User: An asparagine on a helix of my target, a Bacillota nucleotidyltransferase, offers its amide to a nanobody's loops. What surrounds it?

Target: MDNREISERINRFVESVIPEYNPEKIVLYGSYAKGTNNENSDIDIAIIVDEVKGSFLEKEARLYKIRRNIDSNIEPILIEKNSDRSGFLNHILSYGQILFSR

Starting nanobody: QVQLQESGGGLVQPGGSLRLSCTASESISWIYAMGWYRQISGKERELVARIYLIGGRTDYSDSVKGRFTITRDNTKNTVYLQMNSLKRGDTAVYYCNARPTLPLDEEDIWGQGTQVTVSS

Computed backbone of the complex, before any changes:
Amino acid sequence: MDNREISERINRFVESVIPEYNPEKIVLYGSYAKGTNNENSDIDIAIIVDEVKGSFLEKEARLYKIRRNIDSNIEPILIEKNSDRSGFLNHILSYGQILFSR
Amino acid sequence: QVQLQESGGGLVQPGGSLRLSCTASESISWIYAMGWYRQISGKERELVARIYLIGGRTDYSDSVKGRFTITRDNTKNTVYLQMNSLKRGDTAVYYCNARPTLPLDEEDIWGQGTQVTVSS
Repeated sequence: MDNREISERINRFVESVIPEYNPEKIVLYGSYAKGTNNENSDIDIAIIVDEVKGSFLEKEARLYKIRRNIDSNIEPILIEKNSDRSGFLNHILSYGQILFSR
Repeated sequence: QVQLQESGGGLVQPGGSLRLSCTASESISWIYAMGWYRQISGKERELVARIYLIGGRTDYSDSVKGRFTITRDNTKNTVYLQMNSLKRGDTAVYYCNARPTLPLDEEDIWGQGTQVTVSS
């Protein structure tokens, strides 16, 4: 699969997520953002929101339903921007590619 | 091969206006952002304005905020830079830029540049 096709699928996923999640940012991170990806690599995408209304687990599972018709290699994660206990959000923002920002 | 075609540069007096255009030669569904950079003689190329193709957010350098406006025509693969209230310090070569969604696997695409000269 060529990089343009992967890029188009990533963009389509981002477009589908925005109306449902009203995110602050959507960030590409992991091997695809670092350039160390291979054909077996996950496409790591963080959806950063102010807060999650309702069940966090259900909202996160919904992201997998959205990716189903787009690309099964997309590995989405849902992050509330003020709940970054491990520093993970700060870490991915230090090198990740911001694909969408409100 | 995607190419960016710039137009609209030229000579203008201080206080005047110019509108730059940048058209991509083919579909840009694999690009997440487009924008304008400029190179003032003797300086490094610097960001002027950027538009995110998903969501439409715009960013501007402080030196142009309130004077320049970046917009996009989705139907023509074109972005525009409306430059108002031009100052002598805006004299530069202006380059269109497109940023691929996978940045380290694909290089940024650059136009050839268009000269903007603000002089009386």

Expert: Structures and outcomes here are all computed predictions, with nothing measured in a lab. That residue is target Asn11, numbering each chain sequentially rather than by an antibody scheme. The site includes its helix, a patch around target Tyr32 and a strand from Gln97 to Ser101. Each variant is compared with the template, the best design so far.

User: Tell me whether p.Asp105Gly affects binding.

Expert: It seems to: predicted binding improves, and this becomes the template. In CDR3, Asp105 rests against target Asn3, while glycine makes no lasting contact. The contacts alone don't explain the gain.

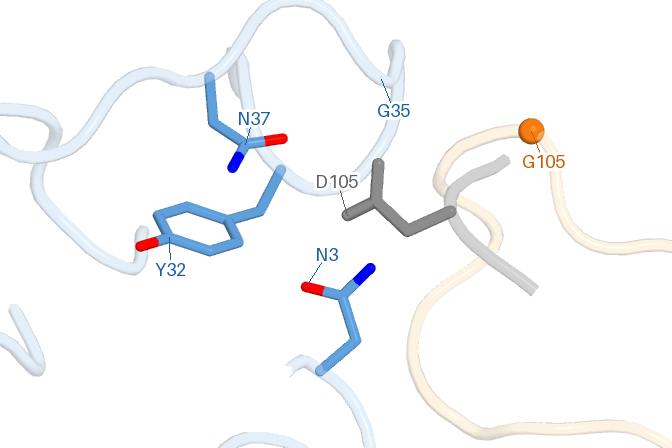
The p.Asp105Gly swap, old side chain gray and new orange, with target Asn3, Tyr32, Gly35 and Asn37 in blue. Each close-up shows one of several predicted models, with close polar atoms joined by dashes; the text counts only contacts that most of the models share.

User: Does p.Ser29Lys leave binding unchanged?

Expert: No, modelled binding goes down. This CDR1 position still touches target Glu8 and bonds to Asn11 through its backbone, but serine's hydrogen bond to Glu8 disappears, as does one from binder Arg57 to target Arg102's backbone. A short hydroxyl may suit Glu8 better than a long, positive side chain.

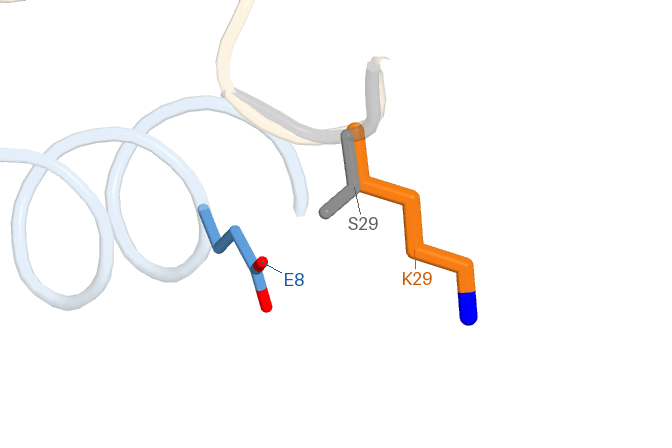
The p.Ser29Lys swap beside target Glu8.

User: Is p.Glu26Tyr bad news for binding?

Expert: Yes, very bad news in the prediction. CDR1's Glu26 forms a salt bridge with target Arg4, which neutral tyrosine cannot do. That loss may be why the variant has no reliable placement.

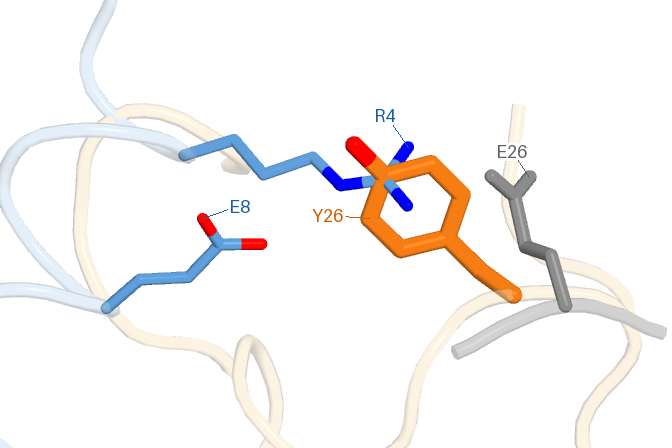
The p.Glu26Tyr variant laid onto the earlier pose, with target Arg4 and Glu8.

User: What does p.Leu102Phe do to affinity?

Expert: It raises predicted affinity, and the swap is kept. Both residues at this CDR3 position nestle against target Asn3, Ile6 and Tyr32, with a backbone bond to Ser7, though phenylalanine gives up Ile10. Other contacts shift, with binder Tyr32 gaining a hydrogen bond to target Ile98's backbone, so the benefit may lie in how the loops settle.

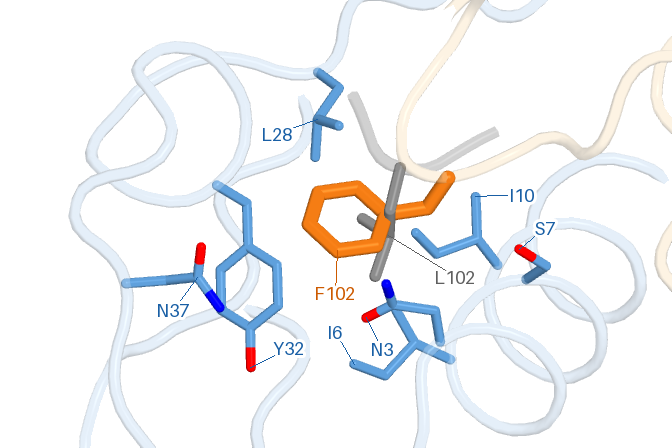
The p.Leu102Phe swap among target Asn3, Ile6, Ser7, Ile10 and Tyr32.

User: Is the p.Glu107Arg variant a weaker or stronger partner?

Expert: Weaker, as modelled. CDR3's Glu107 hydrogen-bonds to target Asn3, whereas arginine finds no steady partner. The target amide probably favors an acceptor here.

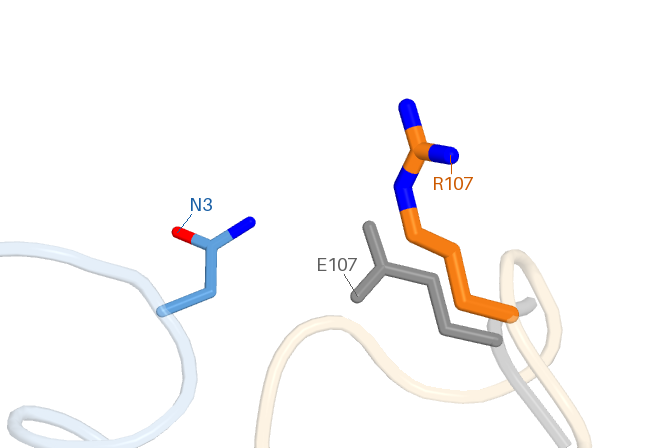
The p.Glu107Arg swap near target Asn3.

User: Is p.Thr101Gln better, worse or the same as the template?

Expert: Far worse, by prediction. CDR3's Thr101 fits against target Ser7 and Ile10 and hydrogen-bonds to Asn11. With glutamine no convincing arrangement emerges, perhaps because it is too long.

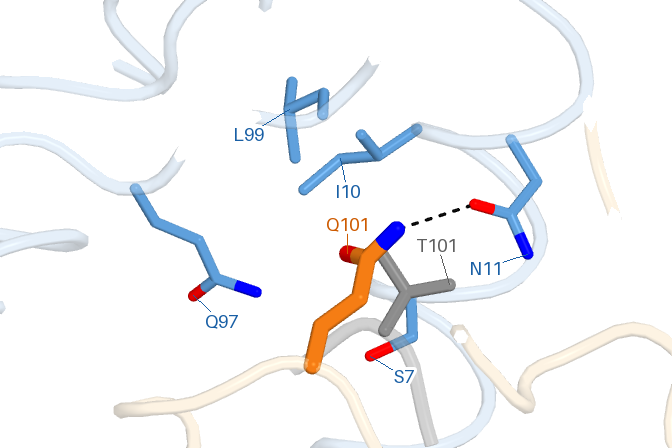
The p.Thr101Gln swap with target Ser7, Ile10 and Asn11.

User: Tell me whether p.Ser27Thr affects binding.

Expert: It seems to: computed binding weakens. CDR1's Ser27 only grazes target Arg4, and threonine holds no contact. Binder Tyr32 also loses target Ile98 and Leu99, so the cost may be indirect.

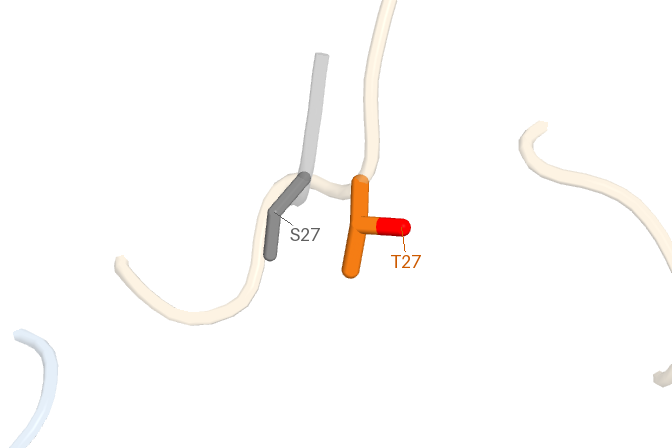
The p.Ser27Thr swap, with no target residue close enough to draw.

User: Does p.Ile54Glu leave binding unchanged?

Expert: No, predicted binding falls sharply. CDR2's Ile54 lies against target Asn11, Val14 and Glu15, while the variant cannot be placed with confidence. A negative charge is probably unwelcome beside greasy Val14 and acidic Glu15.

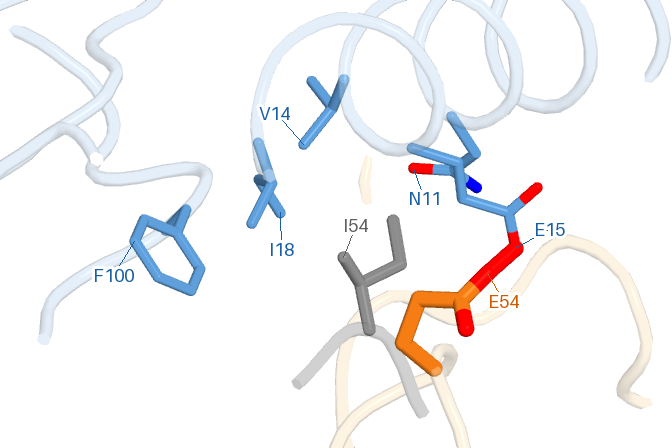
The p.Ile54Glu swap facing target Asn11, Val14 and Glu15.

User: Is p.Phe102Ile bad news?

Expert: Neither good nor bad: expected binding is about the same, so phenylalanine stays. Isoleucine keeps the same target partners and adds contact with Ser7 and Ile10, while contacts elsewhere come and go. An aromatic ring appears optional.

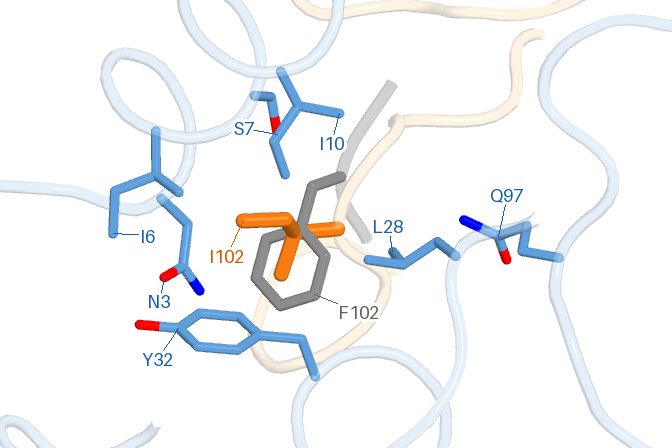
The p.Phe102Ile swap among target Asn3, Ile6, Ser7, Ile10 and Tyr32.

User: What does p.Trp30Phe do to affinity?

Expert: It greatly reduces predicted affinity. CDR1's Trp30 spans target Arg4, Ser7 and Glu8, but phenylalanine reaches only Arg4. Binder Tyr32 and Glu107 also lose hydrogen bonds. The broader ring seems necessary to cover this turn of helix.

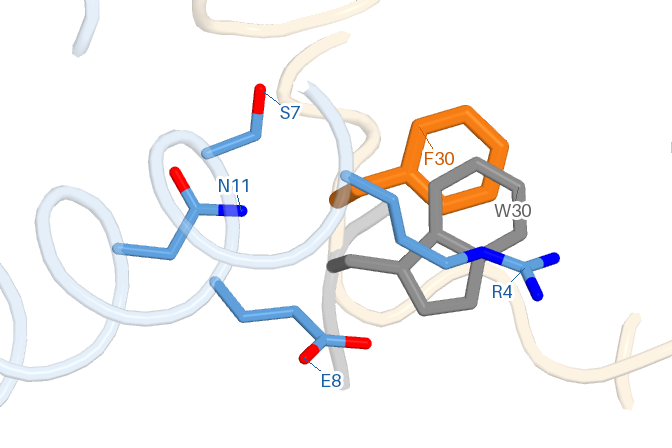
The p.Trp30Phe swap beside target Arg4, Ser7 and Glu8.

User: Is the p.Thr101Ser variant a weaker or stronger partner?

Expert: Much weaker, the prediction suggests, with no dependable bound structure. Serine retains a hydroxyl that could bond to target Asn11 but lacks threonine's methyl group, which may supply the fit against Ser7 and Ile10.

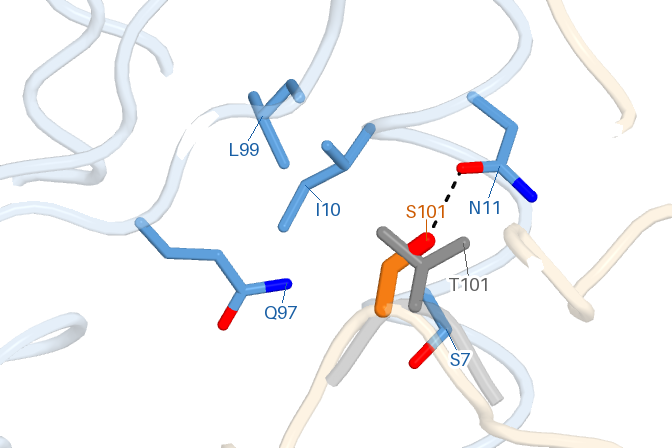
The p.Thr101Ser swap with target Ser7, Ile10 and Asn11.

User: Is p.Thr101Tyr better, worse or the same?

Expert: Far worse as computed, again without a trustworthy placement. The ring probably overfills threonine's space by target Ser7, Ile10 and Asn11. Along with glutamine and serine, this suggests that shape matters as well as hydrogen bonding.

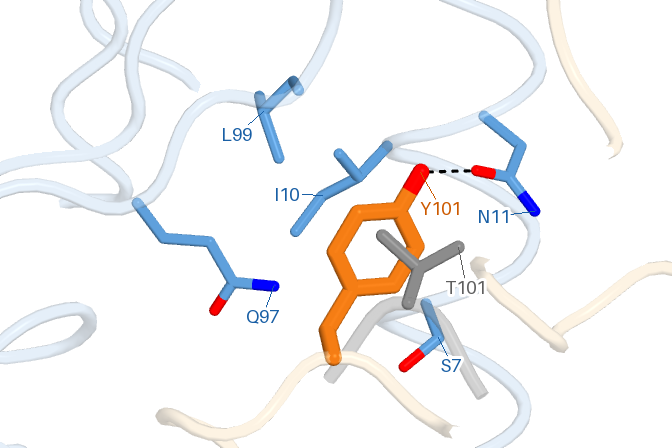
The p.Thr101Tyr swap with target Ser7, Ile10 and Asn11.

User: Tell me whether p.Tyr32Leu in the binder affects binding.

Expert: It seems to: predicted binding improves, and the template takes the swap. This CDR1 tyrosine touches target Leu99 and bonds to Ile98's backbone. Leucine drops that bond and sits against Gln97 and Leu99, so a compact nonpolar side chain may suit the strand better.

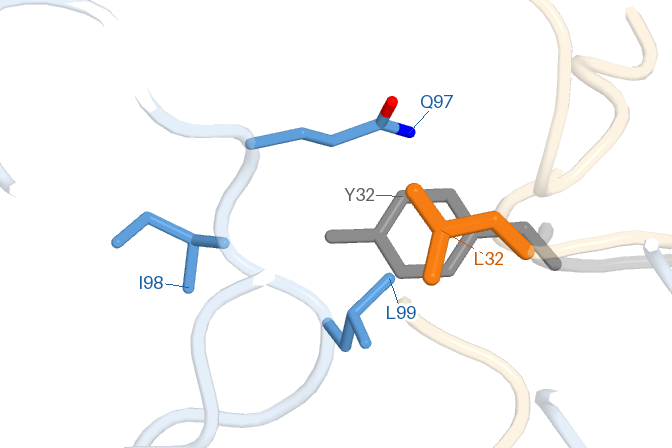
The p.Tyr32Leu swap against target Gln97, Ile98 and Leu99.

User: Does p.Gly55Trp leave binding unchanged?

Expert: No, modelled binding goes down. CDR2's Gly55 just brushes target Phe100, while tryptophan covers Leu99 and Phe100 and bonds to target Ser101's backbone. However, binder Thr101 loses its backbone bond to target Gln97, so the added bulk may disturb a more valuable contact.

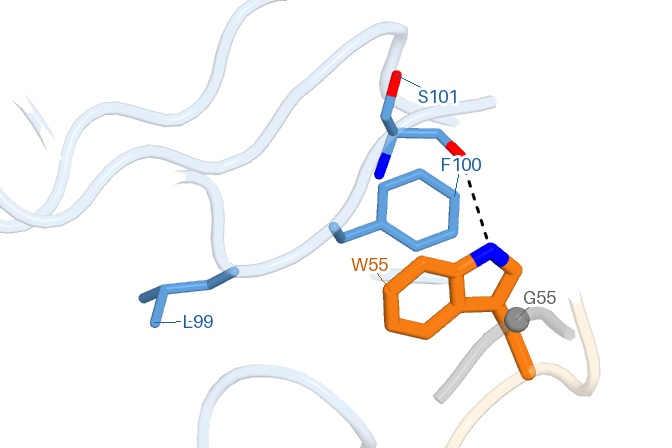
The p.Gly55Trp swap beside target Leu99, Phe100 and Ser101.

User: Is p.Arg57Ser bad news?

Expert: No, predicted binding is about level, and the template stands. CDR2's Arg57 leans on target Ser101, which serine scarcely reaches. That contact apparently contributes little.

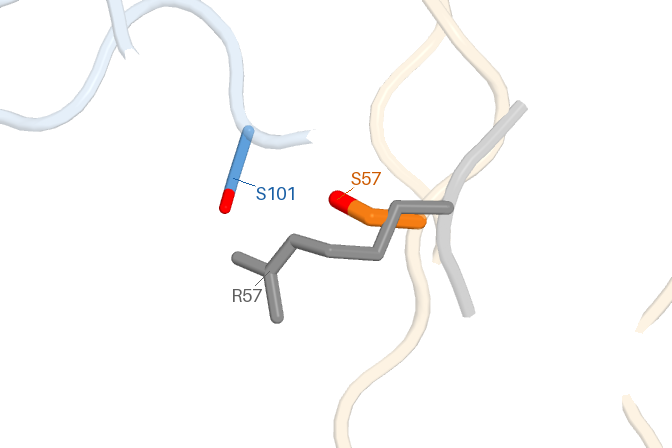
The p.Arg57Ser swap near target Ser101.

User: What does p.Phe102Gln do to affinity?

Expert: It reduces expected affinity severely. Phenylalanine's close fit against target Asn3, Ile6 and Tyr32 and its backbone bond to Ser7 give way to glancing touches, and neighboring CDR3 contacts rearrange. A polar amide seems poorly matched to this largely hydrophobic patch.

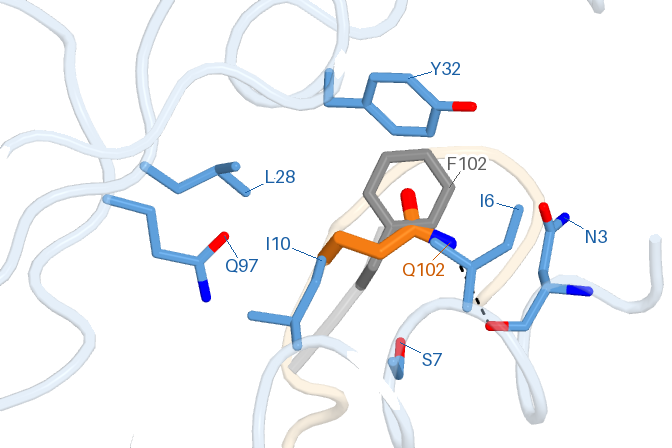
The p.Phe102Gln swap among target Asn3, Ile6, Ser7, Ile10 and Tyr32.

User: Is the p.Ile54His variant a weaker or stronger partner?

Expert: Weaker, by prediction. Histidine keeps isoleucine's partners, adds hydrogen bonds to target Asn11 and Glu15 and reaches Phe100, while binder Ser29 loses its packing against target Glu8. The new bonds may not repay the cost of burying a polar ring beside Val14.

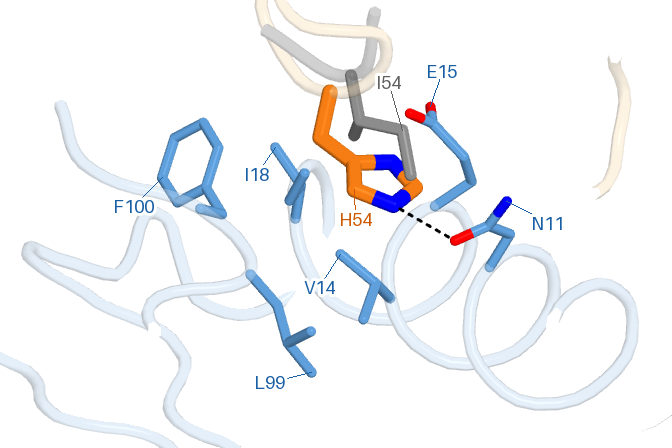
The p.Ile54His swap facing target Asn11, Val14, Glu15 and Phe100.

User: Which design comes out best?

Expert: The one carrying p.Asp105Gly + p.Leu102Phe + p.Tyr32Leu. It is predicted to bind far better than the start, with a confidently modelled interface.

Final nanobody: QVQLQESGGGLVQPGGSLRLSCTASESISWILAMGWYRQISGKERELVARIYLIGGRTDYSDSVKGRFTITRDNTKNTVYLQMNSLKRGDTAVYYCNARPTFPLGEEDIWGQGTQVTVSS

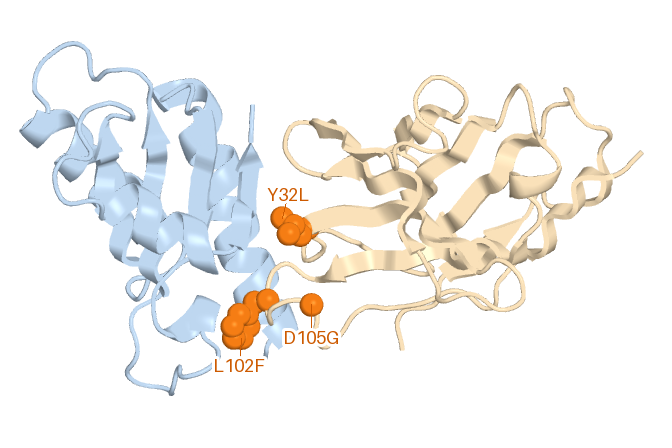
The final complex, target pale blue and binder pale orange, with side chains that differ from the start as orange spheres.

User: What does this target want from a binder?

Expert: The predictions favor a close fit along the helix bearing target Asn11. On the binder, that means threonine at 101, broad tryptophan at 30, nonpolar isoleucine at 54, and phenylalanine or isoleucine at 102. Around these, they favor binder Glu26, Ser29 and Glu107 as polar partners for target Arg4, Glu8 and Asn3 respectively. Binder Leu32 suits the strand, small Ser27, Gly55 and Gly105 are preferred, and position 57 tolerates serine.

They argue against resizing Thr101, shrinking Trp30, putting polar groups at 54 or 102, removing the acids at 26 and 107, or adding bulk at 55. Extra contacts alone do not ensure stronger predicted binding.